# Changing a minibinder's interface, candidate by candidate

The target was the nucleotide modification associated domain-containing protein from Geoglobus acetivorans.

Target sequence: MTKLISELGQIFTECLEIARKKNRDYAGNRSPFHNFELCERLGICSLEEGILVRMTDKMSRIANLLKKEADVRDESIEDTLKDLINYSAILIAYLRTTRENND

Starting binder sequence: SDSEEEREELREGRKRIRELLKAIRAADDDEDKAKAKAALRSFMEDELRERYGPDYIEDFDISDDDLDDLIDILSAFLEQ

Predicted starting complex, target first:
Amino acid sequence: MTKLISELGQIFTECLEIARKKNRDYAGNRSPFHNFELCERLGICSLEEGILVRMTDKMSRIANLLKKEADVRDESIEDTLKDLINYSAILIAYLRTTRENND
Amino acid sequence: SDSEEEREELREGRKRIRELLKAIRAADDDEDKAKAKAALRSFMEDELRERYGPDYIEDFDISDDDLDDLIDILSAFLEQ
């Protein structure tokens, strides 16, 4: 029980480090929704739709890697899962912003 | 009306983005691909500046990784 919680904590720490490195300015001058806002402002899709597309891409990649009989402990699979976790967290953050504006 | 004019501008913008996405995919070498990506970046920045003003994009920085991610999103909606 404690061991699993400790592992989850480490995984989420790794996800945060990935997000920080990929988006040099998550907490700085730019929204963590930056690319999704651009697509919405250009009239391409809603912000939610953009996030969901990226999550779907990550799920498809995971399914393909599993079909190749790759070891499920493969670093490539873990990296893809961490990206999916981060997009899920970004969607949660967006939904919280929507609730705050409705209040 | 302004609403129909806005819809027409969006359609023209999407058409131009589709052309630029095709150019990126048709590029035969890294130099031509980079030029096509830069054209897409410039178009998007110009559209946002025109629609929302220079202050919206003043500190705007689209890294090469951001641009690749944008290309994936744009392709999913415009090239299907």

All structures and shifts in binding were predicted by computation, and none was confirmed by measurement.

## Candidate 1: Y52R and F77W

All told, the Y52R/F77W variant was predicted to bind more weakly than its parent, the starting design. In binder helix 2, Y52 had rested against target R41 and hydrogen-bonded to its backbone. Arginine gave up both interactions and set one positive charge beside another, a plausible penalty. In helix 4, W77 met the same target residues as F77, although its extra bulk may also have mattered. Neither change was kept.

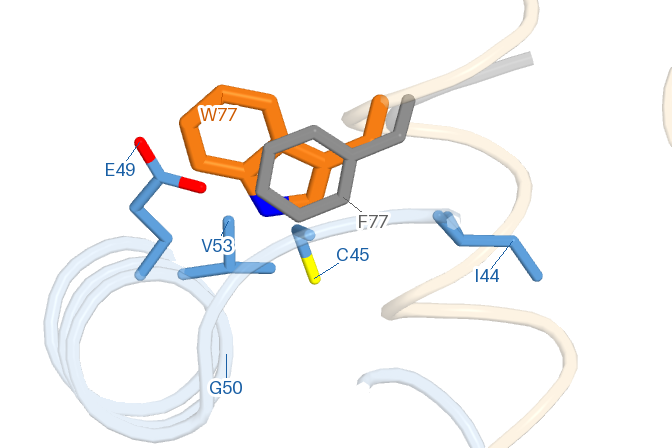
F77W beside target I44, C45, E49, G50 and V53, with the old side chain gray, the new one orange and target residues blue. Each close-up shows one of several predicted models, with close polar atoms joined by dashes; the text goes by what most predictions agree on, which may be fewer bonds.

## Candidate 2: Y52L and D61K

With Y52L and D61K, the modelled binding was looser than the parent's. Leucine still lay against target R41, but its side chain could not form a hydrogen bond. In the binder's loop, position 61 lost its backbone hydrogen bond to target R30. Either loss could have contributed, and the parent stayed in place.

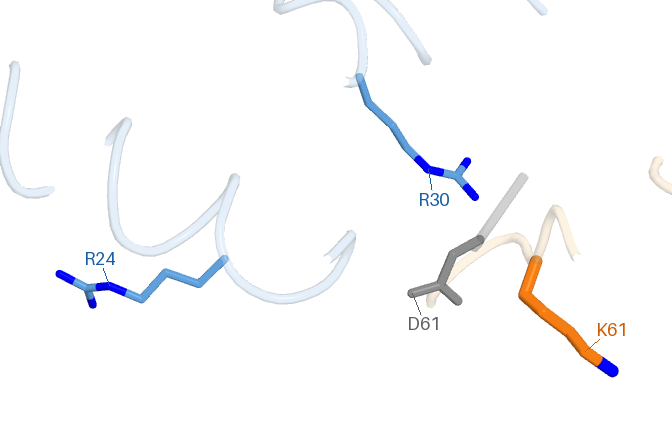
D61K with target R24 and R30.

## Candidate 3: L74F

Under L74F, predicted affinity for the target went up. From binder helix 4, leucine had touched target I44, whereas phenylalanine reached both I44 and C39. The larger ring probably filled this nonpolar patch more completely. Elsewhere, binder D66 gained a hydrogen bond to target N35, while binder F77 lost contact with I44 and binder D72 came near the similarly charged target D57. This candidate became the parent.

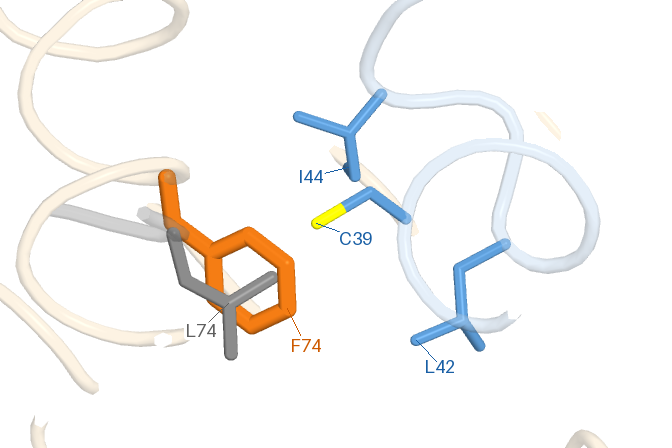
L74F with target C39, L42 and I44.

## Candidate 4: A76L

The A76L variant was computed to bind the target more weakly. Alanine in binder helix 4 had sat against target V53, and leucine extended that contact to target D57. A bulky nonpolar group may have crowded the site or kept water from the carboxylate, so a broader contact was not necessarily a better one. A76 was retained.

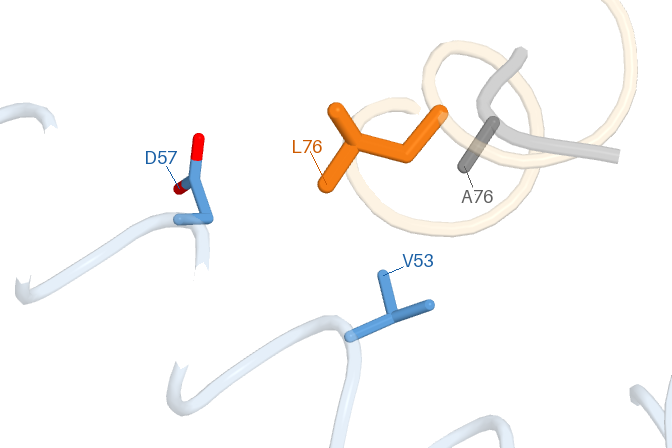
A76L with target V53 and D57.

## Candidate 5: D61P and D66T

Combining D61P with D66T gave a looser predicted complex than the parent. In binder helix 4, D66 had formed a salt bridge with target R30 and touched target Y26. Neutral threonine lost both, though it still hydrogen-bonded to target N35. Binder P61 gained a backbone hydrogen bond to R30, while binder Y52 lost its bond to target R41. The missing charge pair was a likely cost, but it was not tested alone. Both changes were dropped.

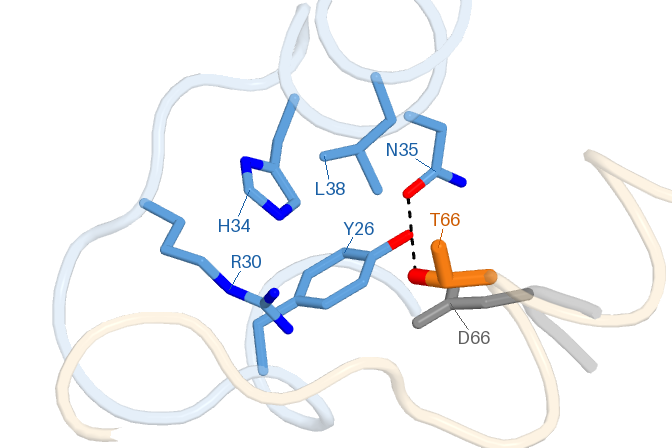
D66T with target Y26, R30, H34, N35 and L38.

## Candidate 6: F60L and L70I

Under F60L and L70I, computed affinity rose. In the binder's loop, the smaller L60 stayed against target L38 but left H34, while neighbouring binder D61 gained a backbone hydrogen bond to that histidine. In helix 4, I70 added target C39 to its contacts with N35 and L38. Binder R51 also settled against target L42 and bonded to its backbone. The new shapes may have let the surfaces fit more closely, though neither change could be credited alone. Both passed into the new parent.

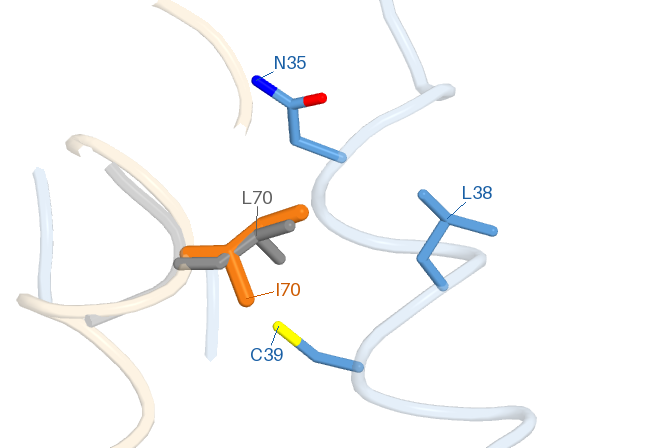
L70I with target N35, L38 and C39.

## Candidate 7: L60F and L78Q

Overall, the L60F/L78Q variant was predicted to bind far more weakly. Restoring binder F60 recovered its contact with target H34. In helix 4, however, polar Q78 scarcely reached target I44, which leucine had covered. Binder R14 also lost its hydrogen bond to the target G43 backbone, and binder R51 no longer leaned on target L42. Uncovering the hydrophobic I44 plausibly hurt, although the reversal at position 60 may have shared the blame. The parent was kept.

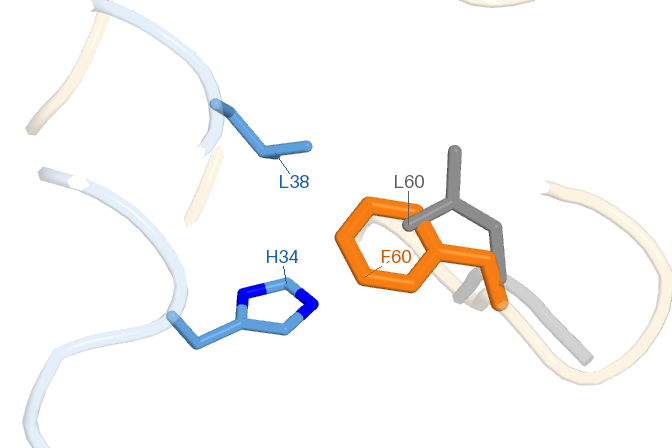
L60F with target H34 and L38.

## Candidate 8: Y52I and D61E

The binder carrying Y52I and D61E was expected to hold less tightly than the parent. I52 preserved contact with target R41 but lacked tyrosine's hydrogen bond to its backbone. Binder E61 bonded to target H34 just as aspartate had, through the main chain. That pointed toward position 52 as the cause without proving it. Neither change was carried forward.

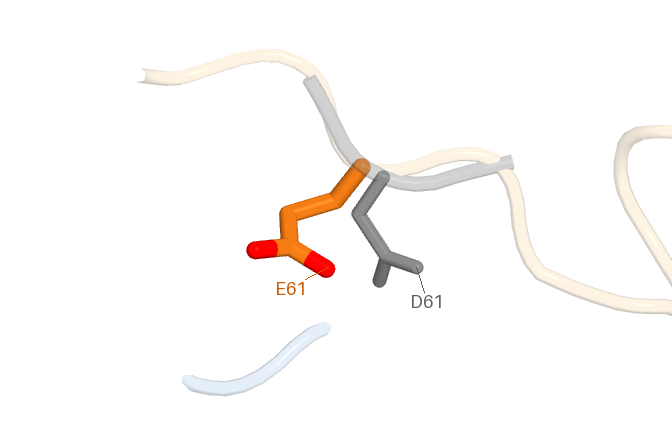
D61E, with no target residue near enough to be drawn.

## Candidate 9: L10Q

Under L10Q, predicted affinity held about steady. L10, in binder helix 1, had only grazed target L42 and G43, and glutamine merely brushed G43. Binder L48 lost contact with target R41 at no evident cost. Position 10 seemed too peripheral for this switch in polarity to matter much, and the parent kept its leucine.

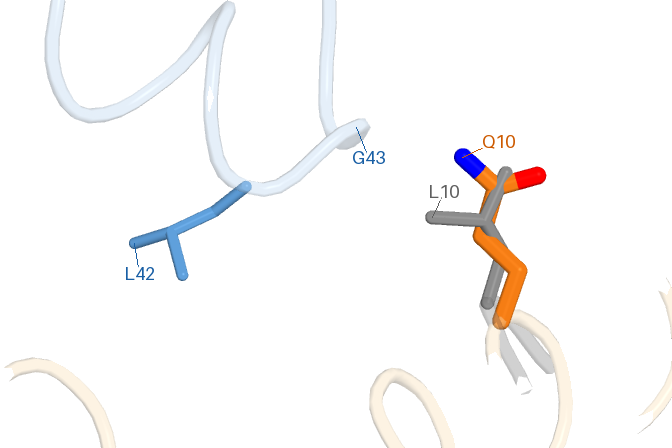
L10Q with target L42 and G43.

## Candidate 10: I70V and F77Y

Taken together, I70V and F77Y weakened the modelled binding. Both lay in binder helix 4. The shorter V70 kept the same target partners, whereas Y77 lost target V53 and nearby binder I73 lost target G50. Contacts gained elsewhere, including binder F74 with target L42, apparently did not compensate. A less snug nonpolar fit was one possible explanation, and the pair was discarded.

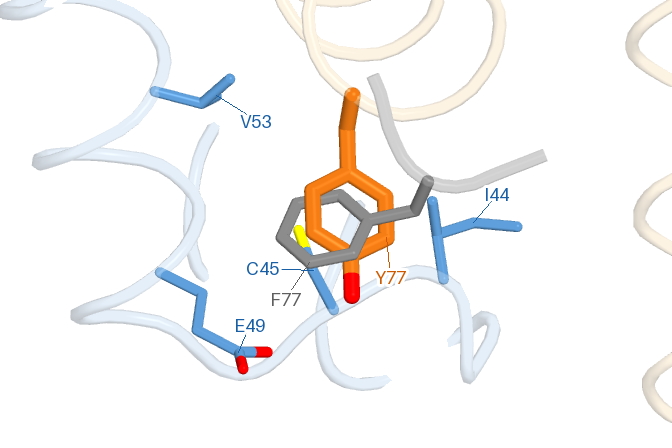
F77Y with target I44, C45, E49 and V53.

## Candidate 11: I17N and L48I

With I17N and L48I, predicted binding was far looser than the parent's. In binder helix 2, I48 kept target L42 but lost R41, and binder R51 lost its hold on L42, backbone hydrogen bond included. Binder Y56 did gain a bond to R41. Position 17 in helix 1 hardly met target I44 before or after, but a polar asparagine there might have disturbed the binder's own packing. Neither change was retained.

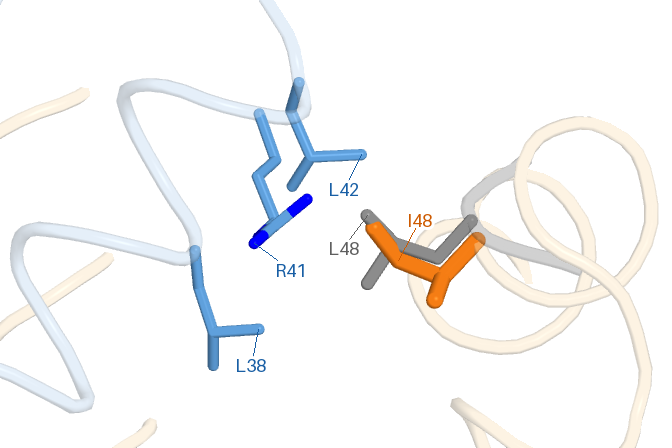
L48I with target L38, R41 and L42.

## Candidate 12: D61L and F77K

Under D61L and F77K, computed affinity stayed about level. Binder L61 preserved the main-chain hydrogen bond to target H34. Binder K77 still touched target I44, C45 and V53, though no longer E49. Lysine has a long hydrocarbon stem, which may have stood in for much of the ring. With no clear gain, the parent remained.

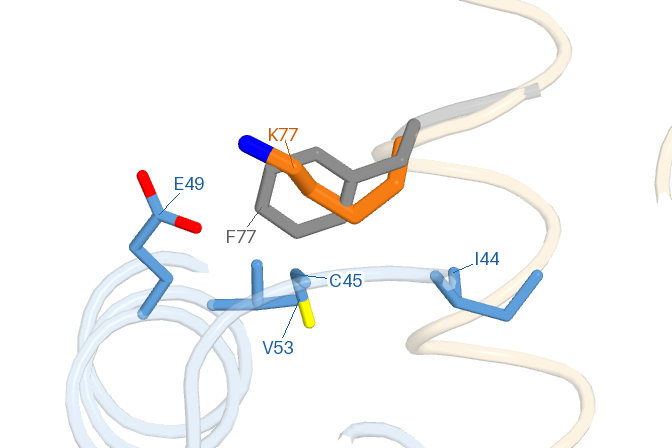
F77K with target I44, C45, E49 and V53.

## Candidate 13: L48G and D69N

All told, the L48G/D69N variant was predicted to bind far more weakly. It could not be placed reliably on the target, so its contacts were unknown. In the parent, binder L48 had lain against target R41 and L42, while binder D69 had hydrogen-bonded to target N35 and paired with the charge of R54. Glycine removed a side chain and may have loosened helix 2, and asparagine removed a charge from helix 4. Either could have been damaging, and both were dropped.

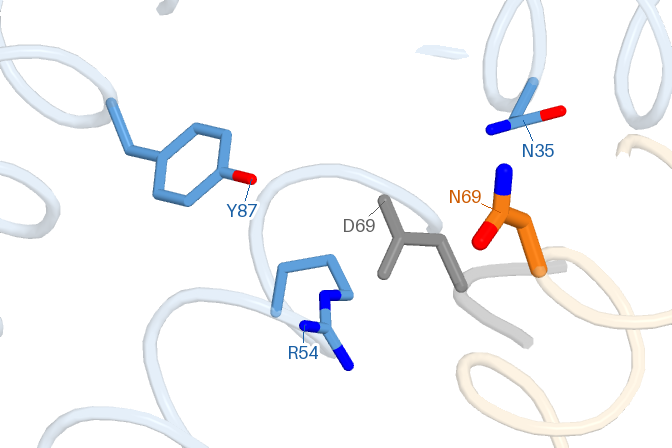
D69N with target N35, R54 and Y87.

## Candidate 14: I73Y

I73Y left the modelled binding far looser than the parent's. From binder helix 4, isoleucine had nestled among target F36, C39, G50 and R54. Tyrosine gained a hydrogen bond to R54 but lost G50. Its long, polar-tipped ring probably fitted poorly where a compact branched side chain had sat, a cost that the new bond did not repay. I73 stayed.

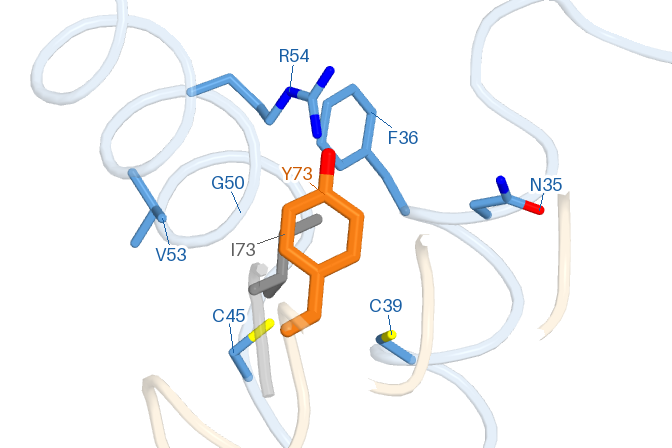
I73Y with target N35, F36, C39, C45, G50, V53 and R54.

## Candidate 15: Y52H and I62L

Under Y52H and I62L, predicted affinity fell sharply. Direct contacts did not explain this: binder H52 still touched and hydrogen-bonded to target R41, and L62 in the binder's loop still met target L38. The losses lay elsewhere. Binder R51 and D61 lost hydrogen bonds to target R41 and H34, respectively, and binder I70 parted from L38, suggesting a wider shift in fit. The parent was retained.

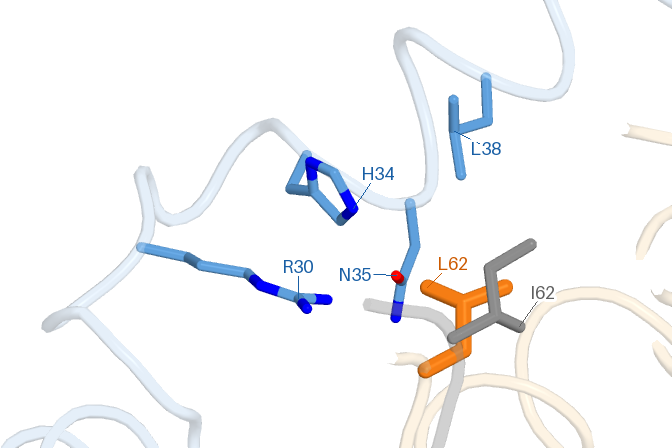
I62L with target R30, H34, N35 and L38.

## Candidate 16: D72I and F77K

The D72I/F77K variant was predicted to bind the target more strongly. In binder helix 4, D72 had formed a salt bridge with target R54 but also lay near the negative target D57. Isoleucine gave up the bridge, removed the likely repulsion and rested against both residues. Binder K77 lost target V53, kept I44 and C45, and formed a salt bridge with E49. F77K had brought neither that bridge nor a gain alongside D61L, so the benefit probably came from D72I or from the combination. Both changes were kept.

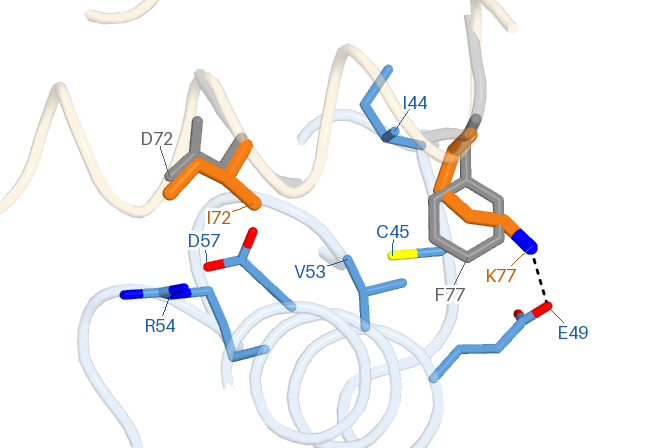
F77K and D72I with target I44, C45, E49, V53, R54 and D57.

## The final design: F60L, L70I, D72I, L74F and F77K

Candidate 16 was the best overall, with far stronger predicted binding than the starting design.

Final binder sequence: SDSEEEREELREGRKRIRELLKAIRAADDDEDKAKAKAALRSFMEDELRERYGPDYIEDLDISDDDLDDIIIIFSAKLEQ

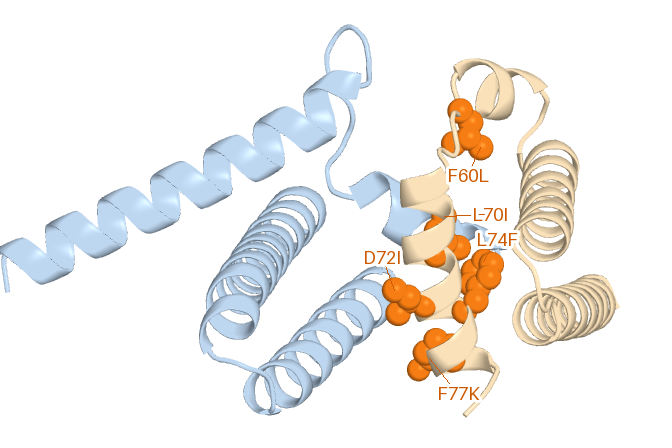
The whole final complex, with the target pale blue, the binder pale orange and side chains that differ from the start as orange spheres.

## What the predictions favored against this target

Binder helix 4 carried much of the interface. The predictions favored a closely fitted nonpolar face there: I70 and F74 against target C39, compact I73 beside target F36 and G50, small A76 against target V53, and L78 on target I44. Around that face, they favored complementary charges, with binder D66, D69 and K77 opposite target R30, R54 and E49, and an uncharged I72 beside target D57.

Outside that helix, the best design placed binder L48, R51 and Y52 against target R41 and L42, with R51 and Y52 bonding to the target backbone. Nonpolar loop residues L60 and I62 covered target L38, while binder position 61 bonded through its main chain.

The clearest things to avoid were a bulky tyrosine at binder position 73 and leucine at 76, each tested alone. Paired changes gave less certain warnings against replacing Y52 or L48, neutralizing D66 or D69, making I17 or L78 polar, and putting a larger ring at position 77.